Scientist: The target is a bacterial YgiT-type zinc finger domain-containing protein: MTCFICKGNLEQSTTTYMTDYNGCYIIIKNVPCTKCTQCGEEYLNGVTLEKIEKILGKFKSILTEIAIVDFDKAA

The starting nanobody, numbered sequentially along its chain, is: ELQLVESGGGLVQAGGSLTVSCAASGRSISIFIMAWSRQAPGKERELVAGIDTGGSTLYADTVKGRFTISRDNAKNTLYLQMNSLKPEDTAMYYCAAIVRVPPNDGIWHEYWGQGTQVTVSG

This is the structural model for those sequences.
Amino acid sequence: MTCFICKGNLEQSTTTYMTDYNGCYIIIKNVPCTKCTQCGEEYLNGVTLEKIEKILGKFKSILTEIAIVDFDKAA
Amino acid sequence: ELQLVESGGGLVQAGGSLTVSCAASGRSISIFIMAWSRQAPGKERELVAGIDTGGSTLYADTVKGRFTISRDNAKNTLYLQMNSLKPEDTAMYYCAAIVRVPPNDGIWHEYWGQGTQVTVSG
Repeated sequence: MTCFICKGNLEQSTTTYMTDYNGCYIIIKNVPCTKCTQCGEEYLNGVTLEKIEKILGKFKSILTEIAIVDFDKAA
Repeated sequence: ELQLVESGGGLVQAGGSLTVSCAASGRSISIFIMAWSRQAPGKERELVAGIDTGGSTLYADTVKGRFTISRDNAKNTLYLQMNSLKPEDTAMYYCAAIVRVPPNDGIWHEYWGQGTQVTVSG
């Protein structure tokens, strides 16, 4: 497993993902990622991105709120 | 959504040449760092070559001087020209795209194709 940026080794980890969705800040904690042990860059795969999209879909009429959710518990 | 489909793999004699291609659809590749990785049987997937949005390239030491990565953003296609092929180049070759979406500094979204098999005999 090789980092796209520095060619270092990748390891399984978790990260916090934040996005601005329809005027609301959504923070998703404990998102699975791979993280480079050399440079710290983090990578989200397609399965994880798909679940993030499903989680975000639950907030589609919220205009001005901040929401903090857990990746595993938000489903 | 970005979709990546590799093609051009096949059987080639040692010392020969082959070009593999990655056709992208759904989104323009112009904002993506693009890469080729490969996985030989019983081995981990390894980065072969990468090309950033400005055209700067990097290569694994094992392929440097023999392989050339290029991109054609107008055709939404990534290429890998492979010359002086060796039996140890035999692998499934995967196209990859990564992009950073603000505000997440240091987090990359990665997309992968299904792969194309390259087999070098002799």

Every structure and binding outcome here is computed rather than measured.

Does replacing binder Val101 with Asp make it bind less or more avidly?

Colleague: About equally avidly, by prediction. This CDR3 valine has no stable contact, whereas Asp lies against target Tyr17 and hydrogen-bonds to it. Binder Pro103 and His109 lose touch with target Met18 and Tyr17 respectively, perhaps offsetting that. The starting design stays.

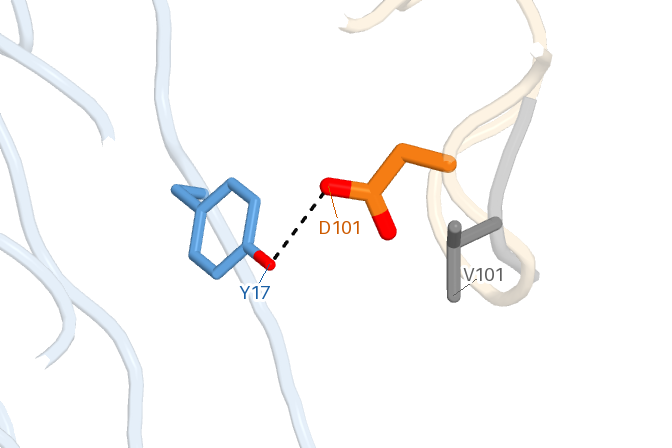
Binder Val101 to Asp beside target Tyr17, with the old side chain gray, the new one orange and the target blue. These views use one predicted model apiece and draw its polar contacts as dashes; only those that persist from model to model count as bonds in the text.

Scientist: Say we change binder Gly106 to Ile. Gain, loss, or no real change?

Colleague: A large predicted loss. Gly106, in CDR3, makes a backbone-to-backbone hydrogen bond with target Glu42. The variant cannot be placed reliably; a branched side chain may disturb that pairing.

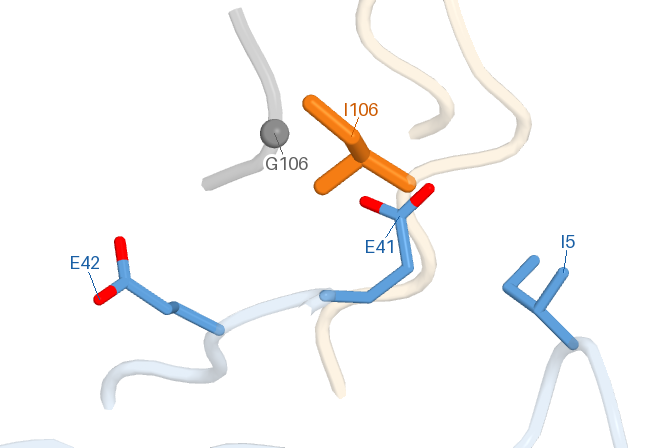
Binder Gly106 to Ile, overlaid on the earlier pose, with target Ile5, Glu41 and Glu42.

Scientist: Is binder Gly106 to Val with Trp108 to Val favourable?

Colleague: No, it is predicted to be very unfavourable. Trp108, also in CDR3, nestles against target Ile5, Glu41 and Tyr43, hydrogen-bonds to Glu41, and pairs its backbone with Glu42 and Leu44. Valine offers much less surface, but the new arrangement is uncertain and either replacement could be responsible.

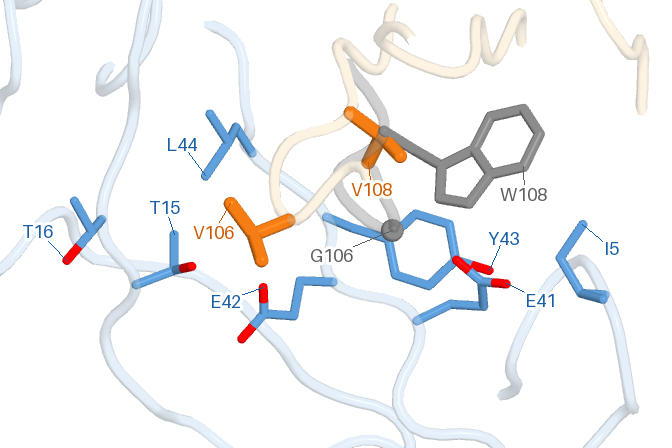
Binder Gly106 to Val and Trp108 to Val, overlaid on the earlier pose, near target Ile5 and Glu41 through Leu44.

Scientist: With Ile98 to Lys and Asn104 to Tyr, does the nanobody bind less or more avidly?

Colleague: Far less avidly, by prediction. In CDR3, Ile98 touches target Phe4, while Asn104 contacts target Tyr17 and Met18 and hydrogen-bonds to the latter's backbone. No dependable complex emerges. A charge beside Phe4 or a bulky ring at binder position 104 might each hurt.

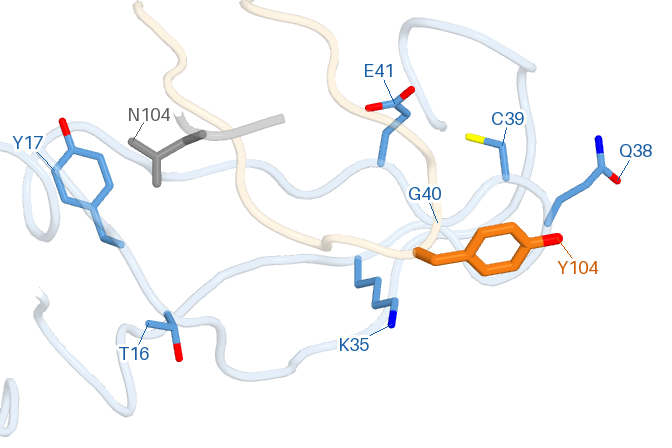
Binder Asn104 to Tyr, overlaid on the earlier pose, near target Thr16, Tyr17 and Glu41.

Scientist: Suppose we change binder Leu58 to Tyr. Gain, loss, or neither?

Colleague: A predicted gain, making this the best design so far. In CDR2, Leu58 only grazes target Phe4 and Lys7. Tyr rests against Lys7, which binder Leu47 now also touches. The ring plausibly gives the lysine's long hydrocarbon stem a broad surface to lie on.

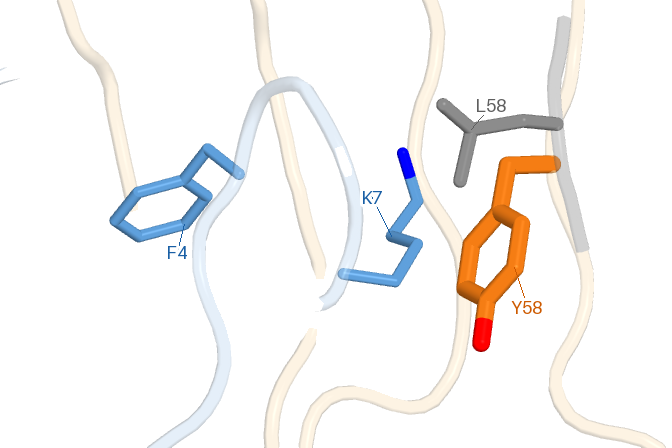
Binder Leu58 to Tyr with target Phe4 and Lys7.

Scientist: On that design, is Asn104 to Thr with Gly106 to Asp favourable?

Colleague: No, it is predicted to be unfavourable. Thr still touches target Tyr17 but loses Met18, including the hydrogen bond, and Asp loses the backbone pairing with target Glu42. A salt bridge from binder Arg100 to target Glu41 and a contact from binder Ile107 to Glu42 appear without compensating. Those glutamates may repel Asp, though neither replacement is isolated.

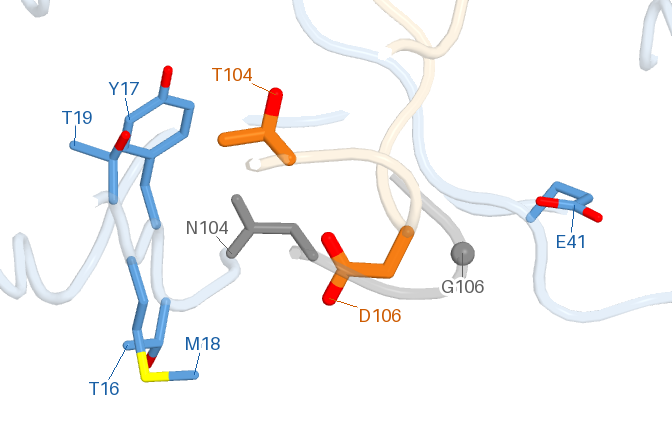
Binder Asn104 to Thr and Gly106 to Asp near target Tyr17, Met18 and Glu41.

Scientist: Does binder Glu110 to Trp bind less or more avidly than the best design so far?

Colleague: Far less avidly, as modelled. Glu110, in CDR3, pairs its backbone with target Leu44 and touches Leu44 and Asn45. The variant's position is unresolved; Trp may fit poorly where the backbones meet.

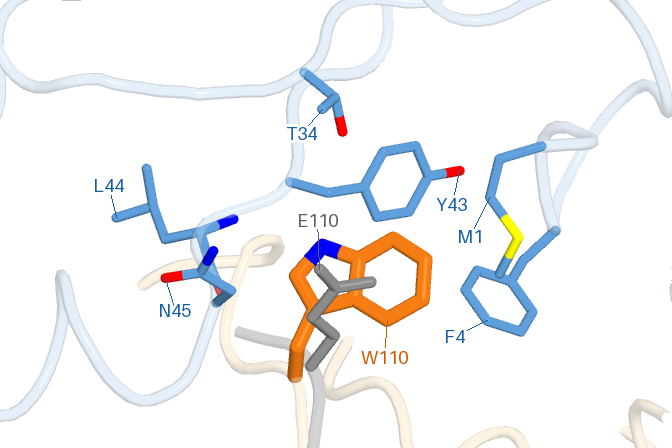
Binder Glu110 to Trp, overlaid on the earlier pose, near target Tyr43, Leu44 and Asn45.

Scientist: Say we change binder His109 to Val. Gain, loss, or no real change?

Colleague: No real change is predicted, so His stays. Both side chains touch Leu49 in a target helix, suggesting that this CDR3 contact does not require histidine's ring.

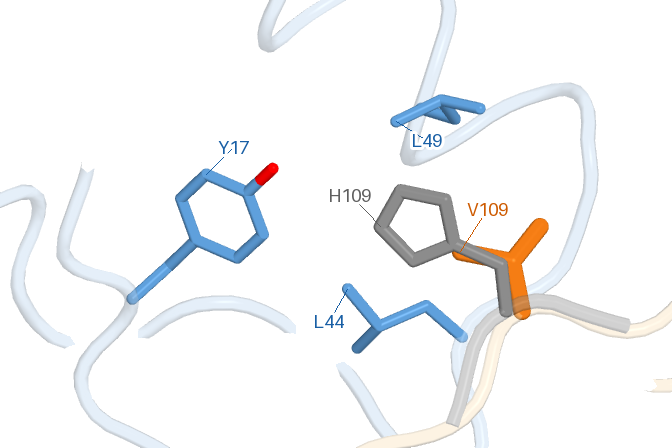
Binder His109 to Val with target Tyr17, Leu44 and Leu49.

Scientist: Is binder Trp108 to Leu a favourable replacement?

Colleague: No, predicted binding is far worse. Leu yields no trustworthy placement. Although hydrophobic, it probably cannot span target Ile5, Glu41 and Tyr43 as Trp does, and its side chain cannot hydrogen-bond to Glu41.

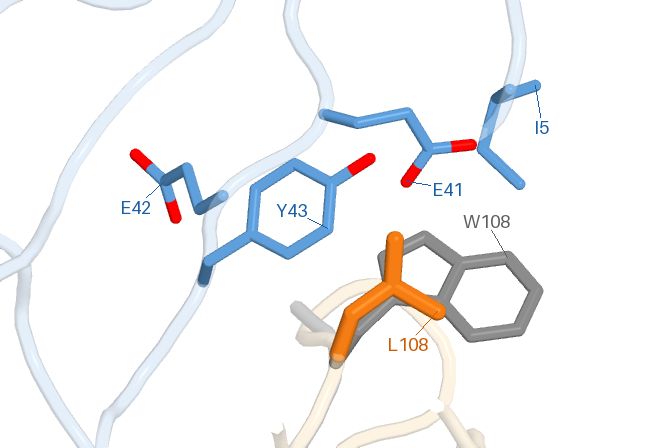
Binder Trp108 to Leu with target Ile5, Glu41, Glu42 and Tyr43.

Scientist: With Gly106 to Asn, does the nanobody bind less or more avidly?

Colleague: More avidly, by prediction, so Asn is carried forward with Tyr58. It keeps glycine's backbone pairing with target Glu42 and adds a side-chain hydrogen bond to that residue. A neutral amide may suit this acidic patch, and it lacks the branching near the backbone of Ile and Val.

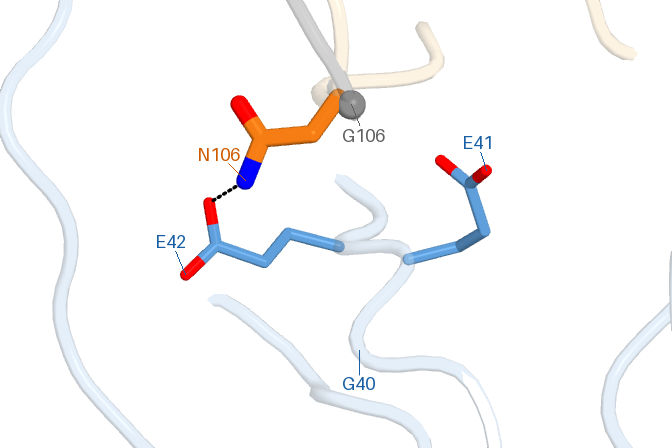
Binder Gly106 to Asn with target Gly40, Glu41 and Glu42.

Scientist: Suppose we combine binder Val101 to Asp and Pro103 to Leu. Gain, loss, or neither?

Colleague: A predicted gain, and both join the best design so far. Unlike Val, Asp touches and hydrogen-bonds to target Tyr17, while Leu trades proline's contact with target Met18 for Thr19. Binder Arg100 gains a salt bridge to target Glu41, and binder Glu110 reaches target Tyr43. Binder Ile107 and His109 let go of target Thr15 and Tyr17 respectively. Asp alone is neutral in the starting design, so Leu or the combination may matter, but the background also differs.

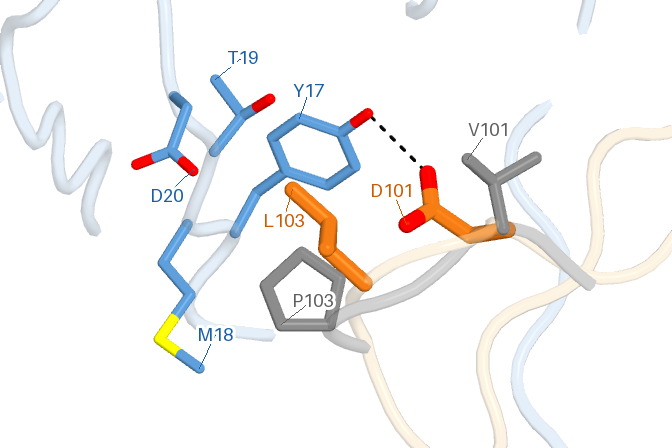
Binder Val101 to Asp and Pro103 to Leu with target Tyr17 through Asp20.

Scientist: Is binder Glu110 to Val favourable?

Colleague: No, it is predicted to be strongly unfavourable. Glu110 now lies against target Tyr43 and Asn45, with backbone bonds to Leu44 and Gly46. Val gives no reliable structure of the complex. Since both Val and Trp fare badly, excess bulk alone seems an unlikely explanation.

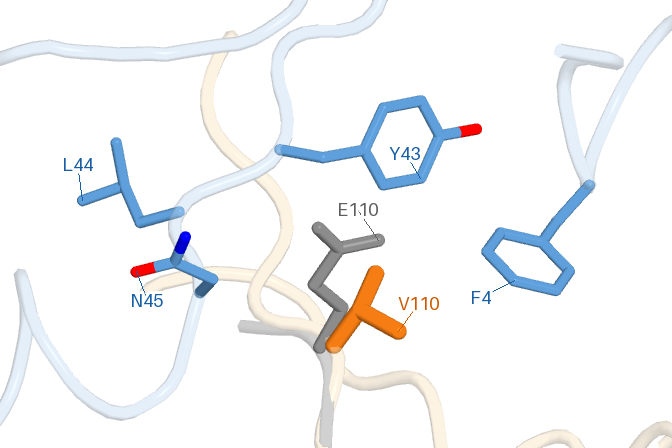
Binder Glu110 to Val, overlaid on the earlier pose, with target Phe4, Tyr43, Leu44 and Asn45.

Scientist: Does binder Ile98 to Val bind less or more avidly?

Colleague: About equally avidly, as modelled, so Ile stays. Val keeps the contact with target Phe4 and adds Tyr43. Binder Leu103 reaches target Asp20, while binder Asn104 stops resting against target Met18. A smaller hydrophobic residue apparently suffices.

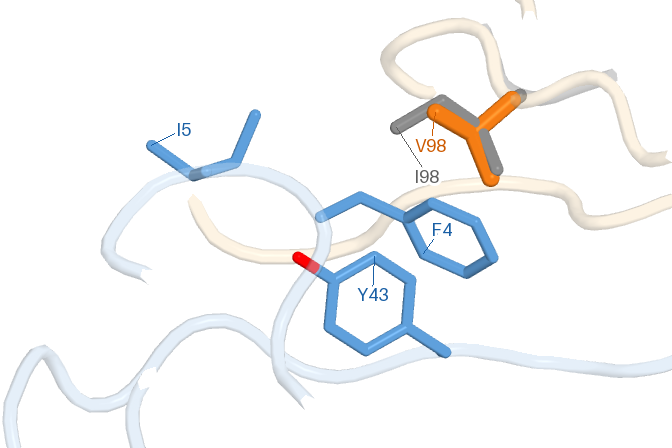
Binder Ile98 to Val with target Phe4, Ile5 and Tyr43.

Scientist: Say we change binder Tyr58 to Glu. Gain, loss, or no real change?

Colleague: No real change is expected, and Tyr stays. Glu replaces the ring's contact with target Lys7 by a salt bridge, while binder Leu47 loses target Thr2. Pairing with the lysine's charge seems to serve as well as lying alongside it.

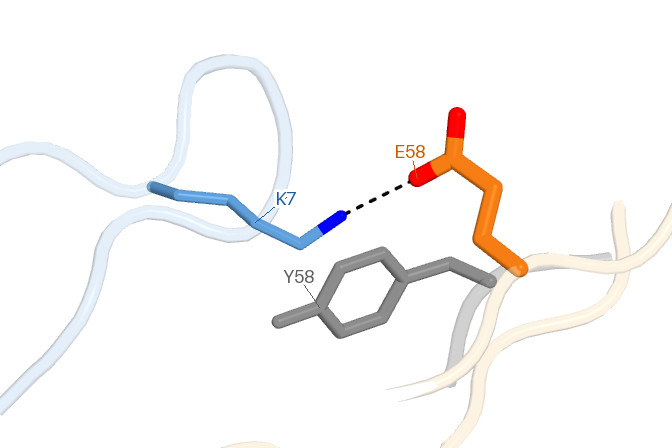
Binder Tyr58 to Glu with target Lys7.

Scientist: Is binder Trp108 to Phe with His109 to Tyr favourable?

Colleague: No, predicted binding is worse. Phe preserves tryptophan's surface contacts and backbone bonds but loses the hydrogen bond to target Glu41. Tyr keeps target Leu49 and also touches and hydrogen-bonds to target Tyr17, which binder Asp101 and Asn104 no longer lean on. Binder Ile98 gains target Tyr43. Either the missing bond or the rearrangement around Tyr17 could explain the loss.

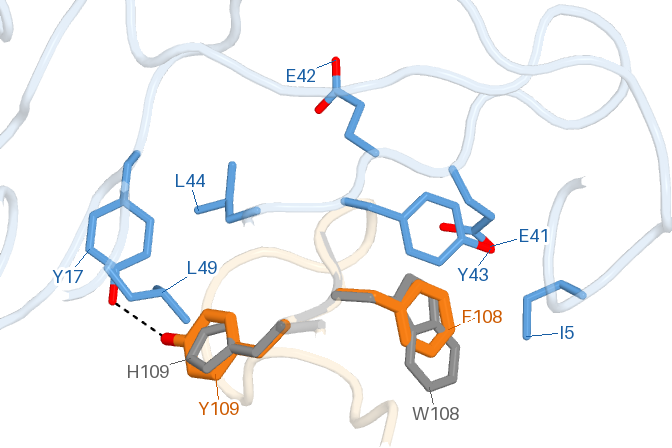
Binder Trp108 to Phe and His109 to Tyr near target Ile5, Tyr17, Glu41, Tyr43 and Leu49.

Scientist: With Asn106 to Gly, does the nanobody bind less or more avidly?

Colleague: About equally avidly, by prediction, and Asn stays. Both pair with the backbone of target Glu42. Asparagine's side-chain bond is already absent in this background, which may be why its earlier advantage disappears.

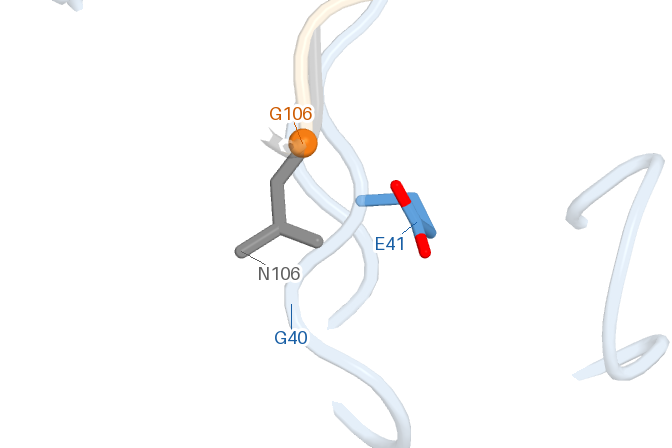
Binder Asn106 to Gly with target Gly40 and Glu41.

Scientist: Which design ranks best overall?

Colleague: The one carrying Leu58 to Tyr, Val101 to Asp, Pro103 to Leu and Gly106 to Asn, predicted to bind far better than the start: ELQLVESGGGLVQAGGSLTVSCAASGRSISIFIMAWSRQAPGKERELVAGIDTGGSTYYADTVKGRFTISRDNAKNTLYLQMNSLKPEDTAMYYCAAIVRDPLNDNIWHEYWGQGTQVTVSG

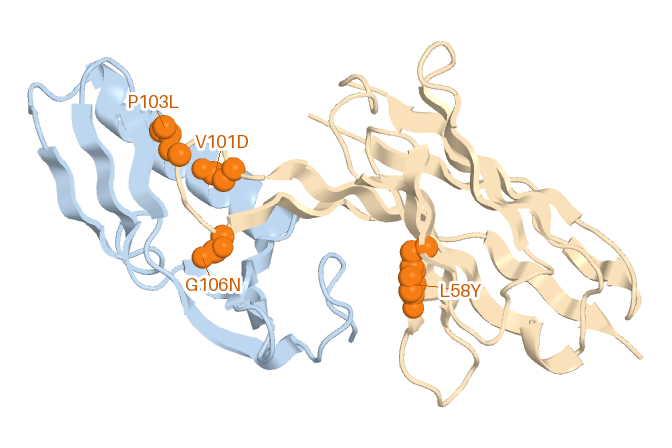
The final complex, with the target pale blue, the binder pale orange and side chains differing from the start as orange spheres.

Scientist: What does this target want from a binder?

Colleague: The predictions favour a CDR3 that pairs with the target strand at Glu42 and Leu44, keeping binder Trp108 and Glu110, with Asn or Gly at 106. Target Phe4 suits hydrophobic neighbours, including Ile or Val at binder position 98, and target Lys7 suits Tyr or Glu at binder position 58. Along target Tyr17 to Thr19, they favour binder Asp101 and Leu103 together, beside Asn104. Binder position 109 accepts His or Val.

They disfavour Ile at binder position 106, Leu at 108, and Trp or Val at 110. Lys98, Tyr or Thr at 104, Val or Asp at 106, Val or Phe at 108, and Tyr109 are also suspect in the binder, though each appears only in a paired replacement.